# Tuning a nanobody against an excisionase family protein

The target is an excisionase family DNA binding protein from Hydromonas duriensis: MKTKNMEKTNFTKNQFISTGGVAKRLGLSSVTVQKMVDEGVLAAFKTMGGHRRVLLESVENFERDIARQLSGGGDVKERDVP

The starting binder is a 126-residue nanobody: QVQLVESGGGPVEAGGSLRLSCAASGRTSDIFAMAWFRQAPGKEREFLSVLKMASGSTSIADSVKGRFTMSRDPAKITVYLQMNGLKPEDTAVYYCAALLLVLGAGVIRGGLKLDWGQGTQVTVSS

All structures and binding effects here are computed, not observed. Numbering runs sequentially along each chain rather than following an antibody scheme.

The site combines hydrophobic target residues (Met36, Phe62, Ile66 and Leu70 on helices, Leu28 in a loop) with charged Lys35, Glu39 and Asp65. The nanobody meets it with its three binding loops, CDR1 to CDR3, and framework phenylalanines. Each step modifies the parent sequence, the best design so far.

## Step 1: Leu103→Glu and Gly104→Lys

In CDR3, Leu103 rests on target Lys35, Met36 and Glu39, while Gly104's backbone hydrogen-bonds to that glutamate. By the model's reckoning, the variant is a much weaker binder than the parent sequence. No reliable pose emerges; charges may be poor replacements for these contacts.

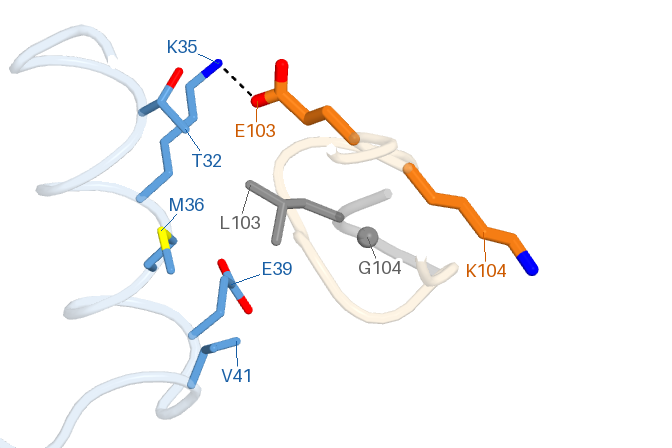
Leu103→Glu and Gly104→Lys, with old side chains gray, new ones orange, and target residues including Lys35, Met36 and Glu39 blue. Each close-up shows one of several predicted models, with close polar atoms joined by dashes; some don't hold up in repeat predictions, and the text doesn't count them.

## Step 2: Phe32→Tyr and Ala54→Arg

CDR1's Phe32 lies against target Leu28 and Ile66, and CDR2's Ala54 grazes target Gly27. Following these substitutions, the predicted complex is far more stable, and both carry forward. Tyr32 keeps the ring contacts and hydrogen-bonds to the backbone of target Leu26, while Arg54 stretches along target Gly27, Leu28 and Ser29. Either addition could explain the gain.

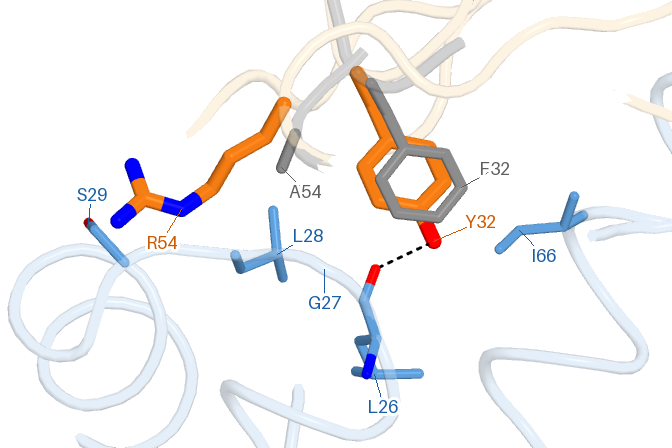
Phe32→Tyr and Ala54→Arg beside target Leu26 through Ser29 and Ile66.

## Step 3: Gly110→Tyr and Leu114→Phe

In CDR3, Gly110 brushes target Val41 and Phe62, and Leu114 skims target Gln69 and Leu70. Think of this pair as a large downgrade to predicted binding. Both rings find contacts, including a Tyr110 hydrogen bond to target Asp65, but the binder shifts and its Leu101 leaves target Met36. The bulk probably disrupts the existing fit.

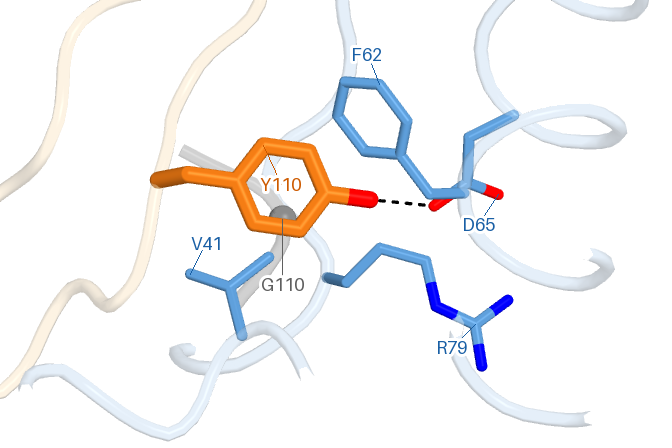
Gly110→Tyr near target Val41, Phe62 and Asp65.

## Step 4: Val50→Tyr and Leu112→Arg

CDR2's Val50 touches target Leu70 and Pro82. CDR3's Leu112 sits against target Phe62, Asp65 and Ile66, with a backbone hydrogen bond to Gln69. The variant's modelled affinity is far below the parent's. It has no dependable pose, perhaps because larger, more polar side chains fit these hydrophobic contacts poorly.

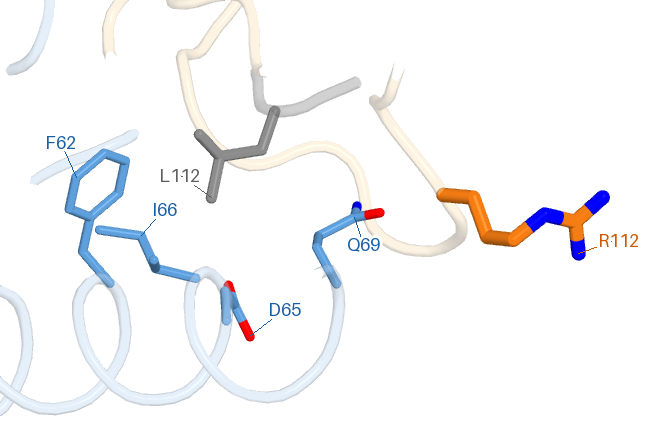
Leu112→Arg, overlaid on the parent's pose, near target Phe62, Asp65 and Ile66.

## Step 5: Ser59→Thr and Leu112→Phe

Binder Leu112 changes again, alongside CDR2's Ser59, which touches target Pro82 and hydrogen-bonds to target Asp80's backbone. With both substitutions in place, predicted binding falls sharply. No convincing pose remains. Since both broadly preserve chemistry, shape may be the problem.

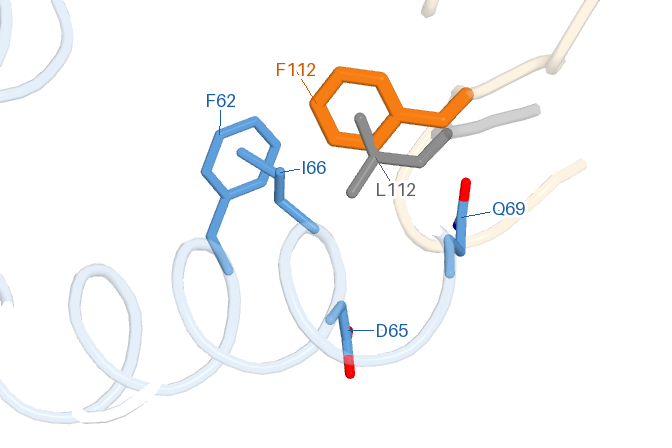
Leu112→Phe beside target Phe62, Asp65 and Ile66.

## Step 6: Thr58→Val and Leu112→Val

This time Leu112 shrinks, paired with a change at CDR2's Thr58, which only grazes target Pro82. The model rates this variant a much weaker binder. The pose moves, and Val112 keeps target Phe62 but loses Asp65 and Ile66, suggesting valine is too short.

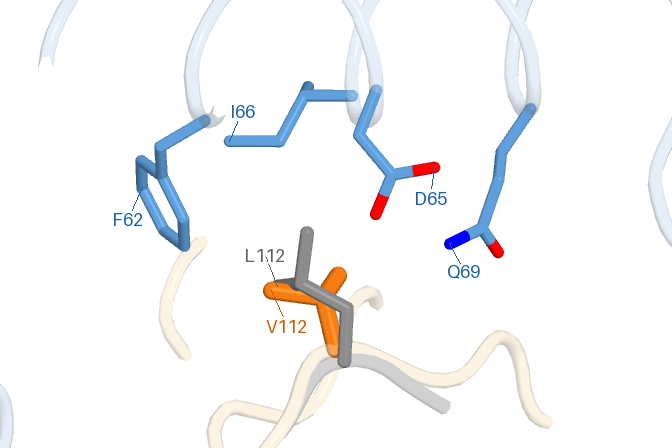
Leu112→Val beside target Phe62, Asp65 and Ile66.

## Step 7: Ala33→Lys and Gly110→Ser

CDR1's Ala33 has no steady contact, and binder Gly110 only skims target Val41 and Phe62. Following these substitutions, the modelled complex is more stable, and both join the parent sequence. Lys33 reaches target Ile66, Ser110 hydrogen-bonds to target Glu39, and binder Tyr32 gains target Phe62. Small, polar serine plausibly fits position 110 better than tyrosine, though lysine may share the credit.

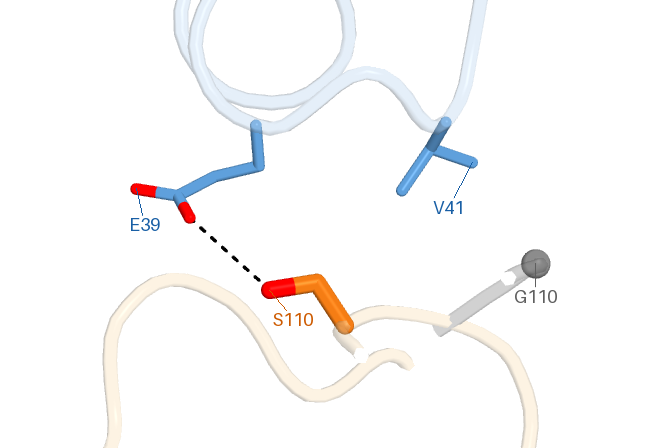
Gly110→Ser near target Glu39 and Val41, with the old binder overlaid on the new pose.

## Step 8: Leu103→Ile and Leu112→Tyr

Binder Leu103 covers target Lys35, Met36 and Glu39; Leu112 covers target Phe62, Asp65 and Ile66. Consider the pair a major downgrade to computed binding. Tyr112 hydrogen-bonds to target Asp65, but the pose shifts, Ile103 loses target Glu39, and Ser110's hydrogen bond breaks. The new bond apparently cannot repay the disturbed fit.

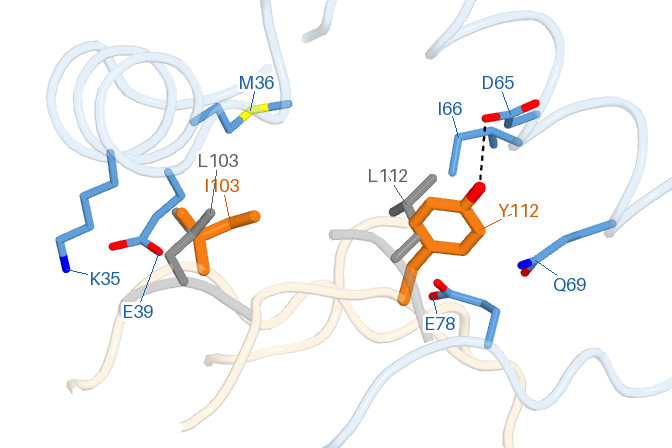
Leu103→Ile and Leu112→Tyr with target Lys35, Met36, Asp65 and Ile66.

## Step 9: Tyr32→Glu and Leu101→Tyr

Binder Tyr32 contacts target Leu26, Leu28, Phe62 and Ile66, while CDR3's Leu101 meets target Leu28, Met36 and Phe62. The variant's predicted affinity is much lower than the parent's. No trustworthy pose appears; placing a charge against this hydrophobic patch is one likely cost.

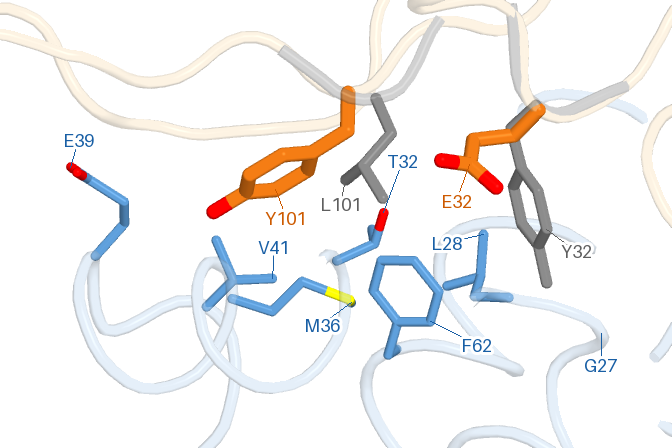
Tyr32→Glu and Leu101→Tyr, overlaid on the parent's pose, near target Leu28, Met36 and Phe62.

## Step 10: Lys52→Thr and Ala105→Arg

Neither CDR2's Lys52 nor CDR3's Ala105 holds a steady target contact. With these substitutions in place, predicted binding rises, and both are kept. Thr52 touches target Gly27 and hydrogen-bonds to target Pro82's backbone. Arg105 finds no lasting partner, so threonine seems the likelier contributor, although neither is tested alone.

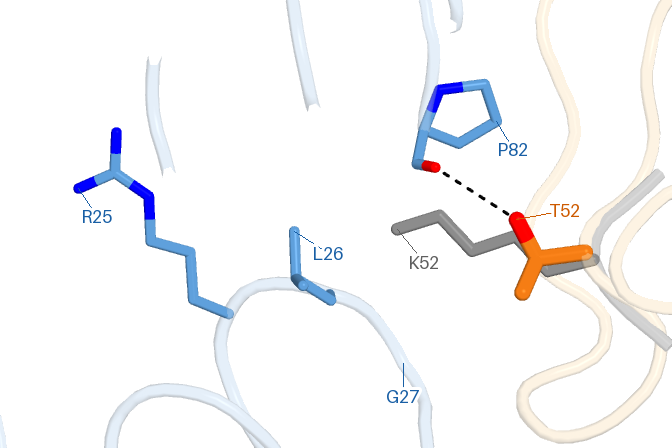
Lys52→Thr near target Leu26, Gly27 and Pro82.

## Step 11: Leu103→Glu and Gly104→Tyr

Binder Leu103 still covers target Lys35, Met36 and Glu39, while Gly104 now only brushes that glutamate. By the model's reckoning, this variant binds more weakly than the parent sequence. Glu103 forms a salt bridge with target Lys35 but sits near negative Glu39. Repulsion may explain why the pose shifts and binder Ser110 loses its hydrogen bond.

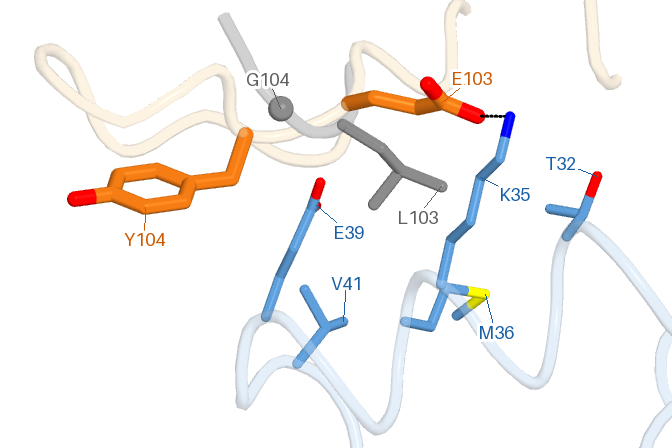
Leu103→Glu and Gly104→Tyr beside target Lys35, Met36 and Glu39.

## Step 12: Leu101→Lys and Leu103→Tyr

These CDR3 leucines both lean on target Met36. Following their replacement, the computed complex is far less stable. The model cannot place the binder confidently, possibly because lysine brings charge into a hydrophobic contact.

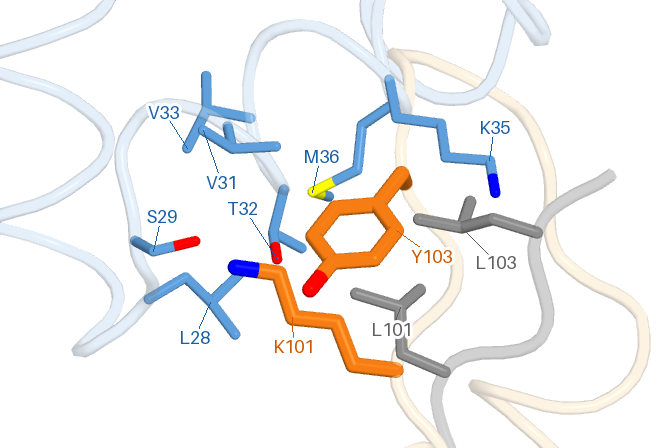
Leu101→Lys and Leu103→Tyr, overlaid on the parent's pose, near target Leu28, Lys35 and Met36.

## Step 13: Tyr32→Leu and Arg54→Trp

Binder Tyr32 hydrogen-bonds to target Leu26, and Arg54 lines the target's Gly27 to Ser29 loop. Think of these substitutions as a steep downgrade to expected binding. Trp54 retains the loop contacts, but Leu32 loses target Leu26 entirely, hinting that tyrosine's reach and hydroxyl matter.

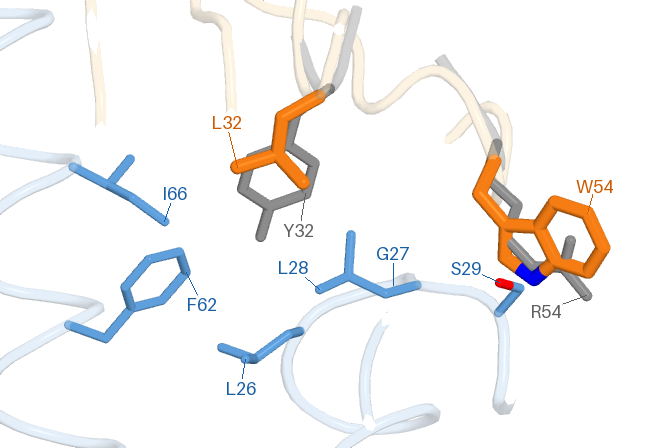
Tyr32→Leu and Arg54→Trp with target Leu26 through Ser29, Phe62 and Ile66.

## Step 14: Tyr32→Leu and Lys33→Leu

Binder Tyr32 now changes alongside Lys33, which touches target Ile66 and Val81 and hydrogen-bonds to target Pro82's backbone. Modelled affinity is far lower than the parent's. Leu32 keeps target Leu28 and Phe62, and Leu33 finds target Leu70, but neither side chain can hydrogen-bond. Binder Phe47 and Val50 also lose Leu70, probably adding to the cost.

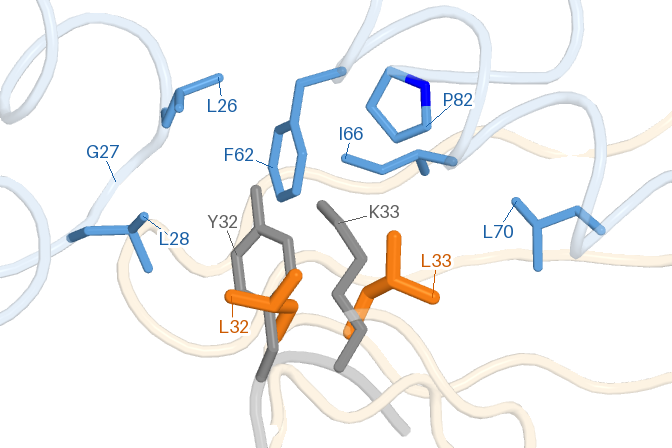
Tyr32→Leu and Lys33→Leu near target Leu26, Ile66, Leu70 and Pro82.

## Step 15: Arg105→Tyr and Gly111→Pro

In CDR3, Arg105 has no steady partner and Gly111 grazes target Val41. With this pair in place, predicted binding stays about level, and the parent sequence is retained. Pro111 settles against Val41 while Tyr105 remains unengaged. Contacts gained and lost elsewhere may roughly cancel.

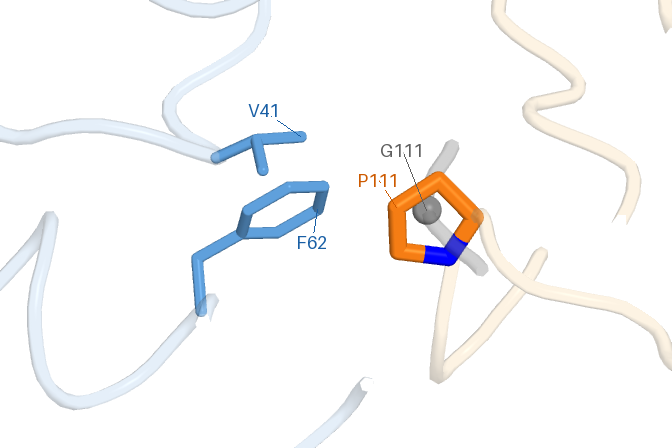
Gly111→Pro beside target Val41 and Phe62.

## Step 16: Thr58→Asp and Leu99→Glu

Binder Thr58 skims target Pro82, and CDR3's Leu99 rests on target Ile66 and Gln69. The model judges the variant a much weaker binder. No reliable pose results, and burying glutamate against Ile66 is a plausible penalty.

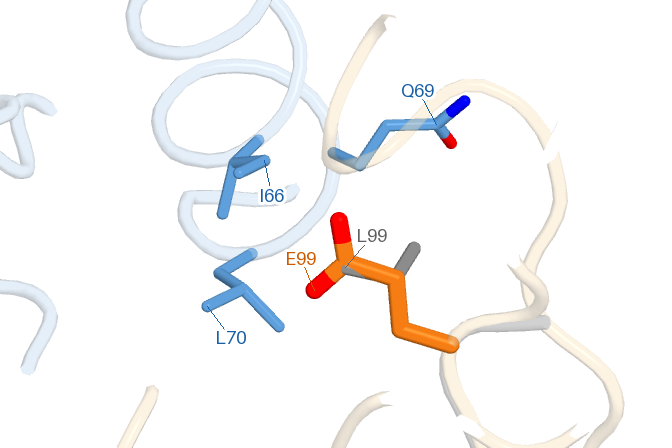
Leu99→Glu, overlaid on the parent's pose, near target Ile66, Gln69 and Leu70.

## The final design and what the target wants

The best design, from step 10, is predicted to bind far better than the start. It carries Phe32→Tyr, Ala33→Lys, Lys52→Thr, Ala54→Arg, Ala105→Arg and Gly110→Ser.

Its sequence is: QVQLVESGGGPVEAGGSLRLSCAASGRTSDIYKMAWFRQAPGKEREFLSVLTMRSGSTSIADSVKGRFTMSRDPAKITVYLQMNGLKPEDTAVYYCAALLLVLGRGVIRSGLKLDWGQGTQVTVSS

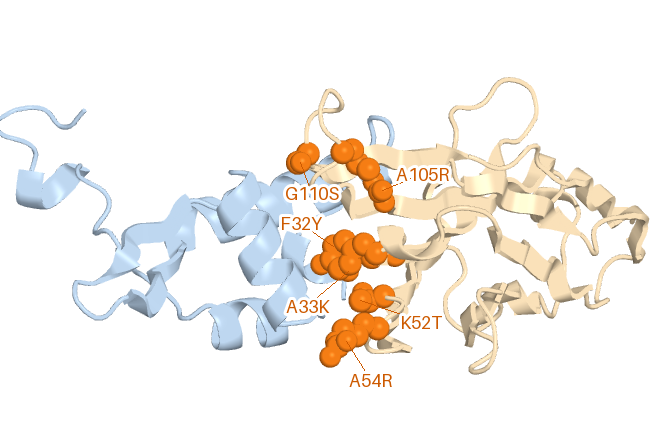
The final complex, with the target pale blue, the binder pale orange and side chains that differ from the start as orange spheres.

Because substitutions come in pairs, individual preferences remain inferences. The predictions favor CDR3 leucines at 99, 101, 103 and 112, spanning target Met36, Phe62 and Ile66, while binder Phe37, Phe47 and Val50 surround target Leu70. At binder position 32 they favor tyrosine, which combines hydrophobic contact with a hydrogen bond to the target's backbone.

Around that core, they favor small hydroxyl side chains: Thr52, Ser59 and Ser110 hydrogen-bond to target Pro82, Asp80 and Glu39, respectively. The binder's long Lys33 and Arg54 extend contact to the target's loops.

They argue against charges at the hydrophobic positions, bulk at 110 and 114 together, and resizing Leu112 in either direction. A new hydrogen bond or salt bridge appears to be a poor trade when it unsettles the surrounding fit.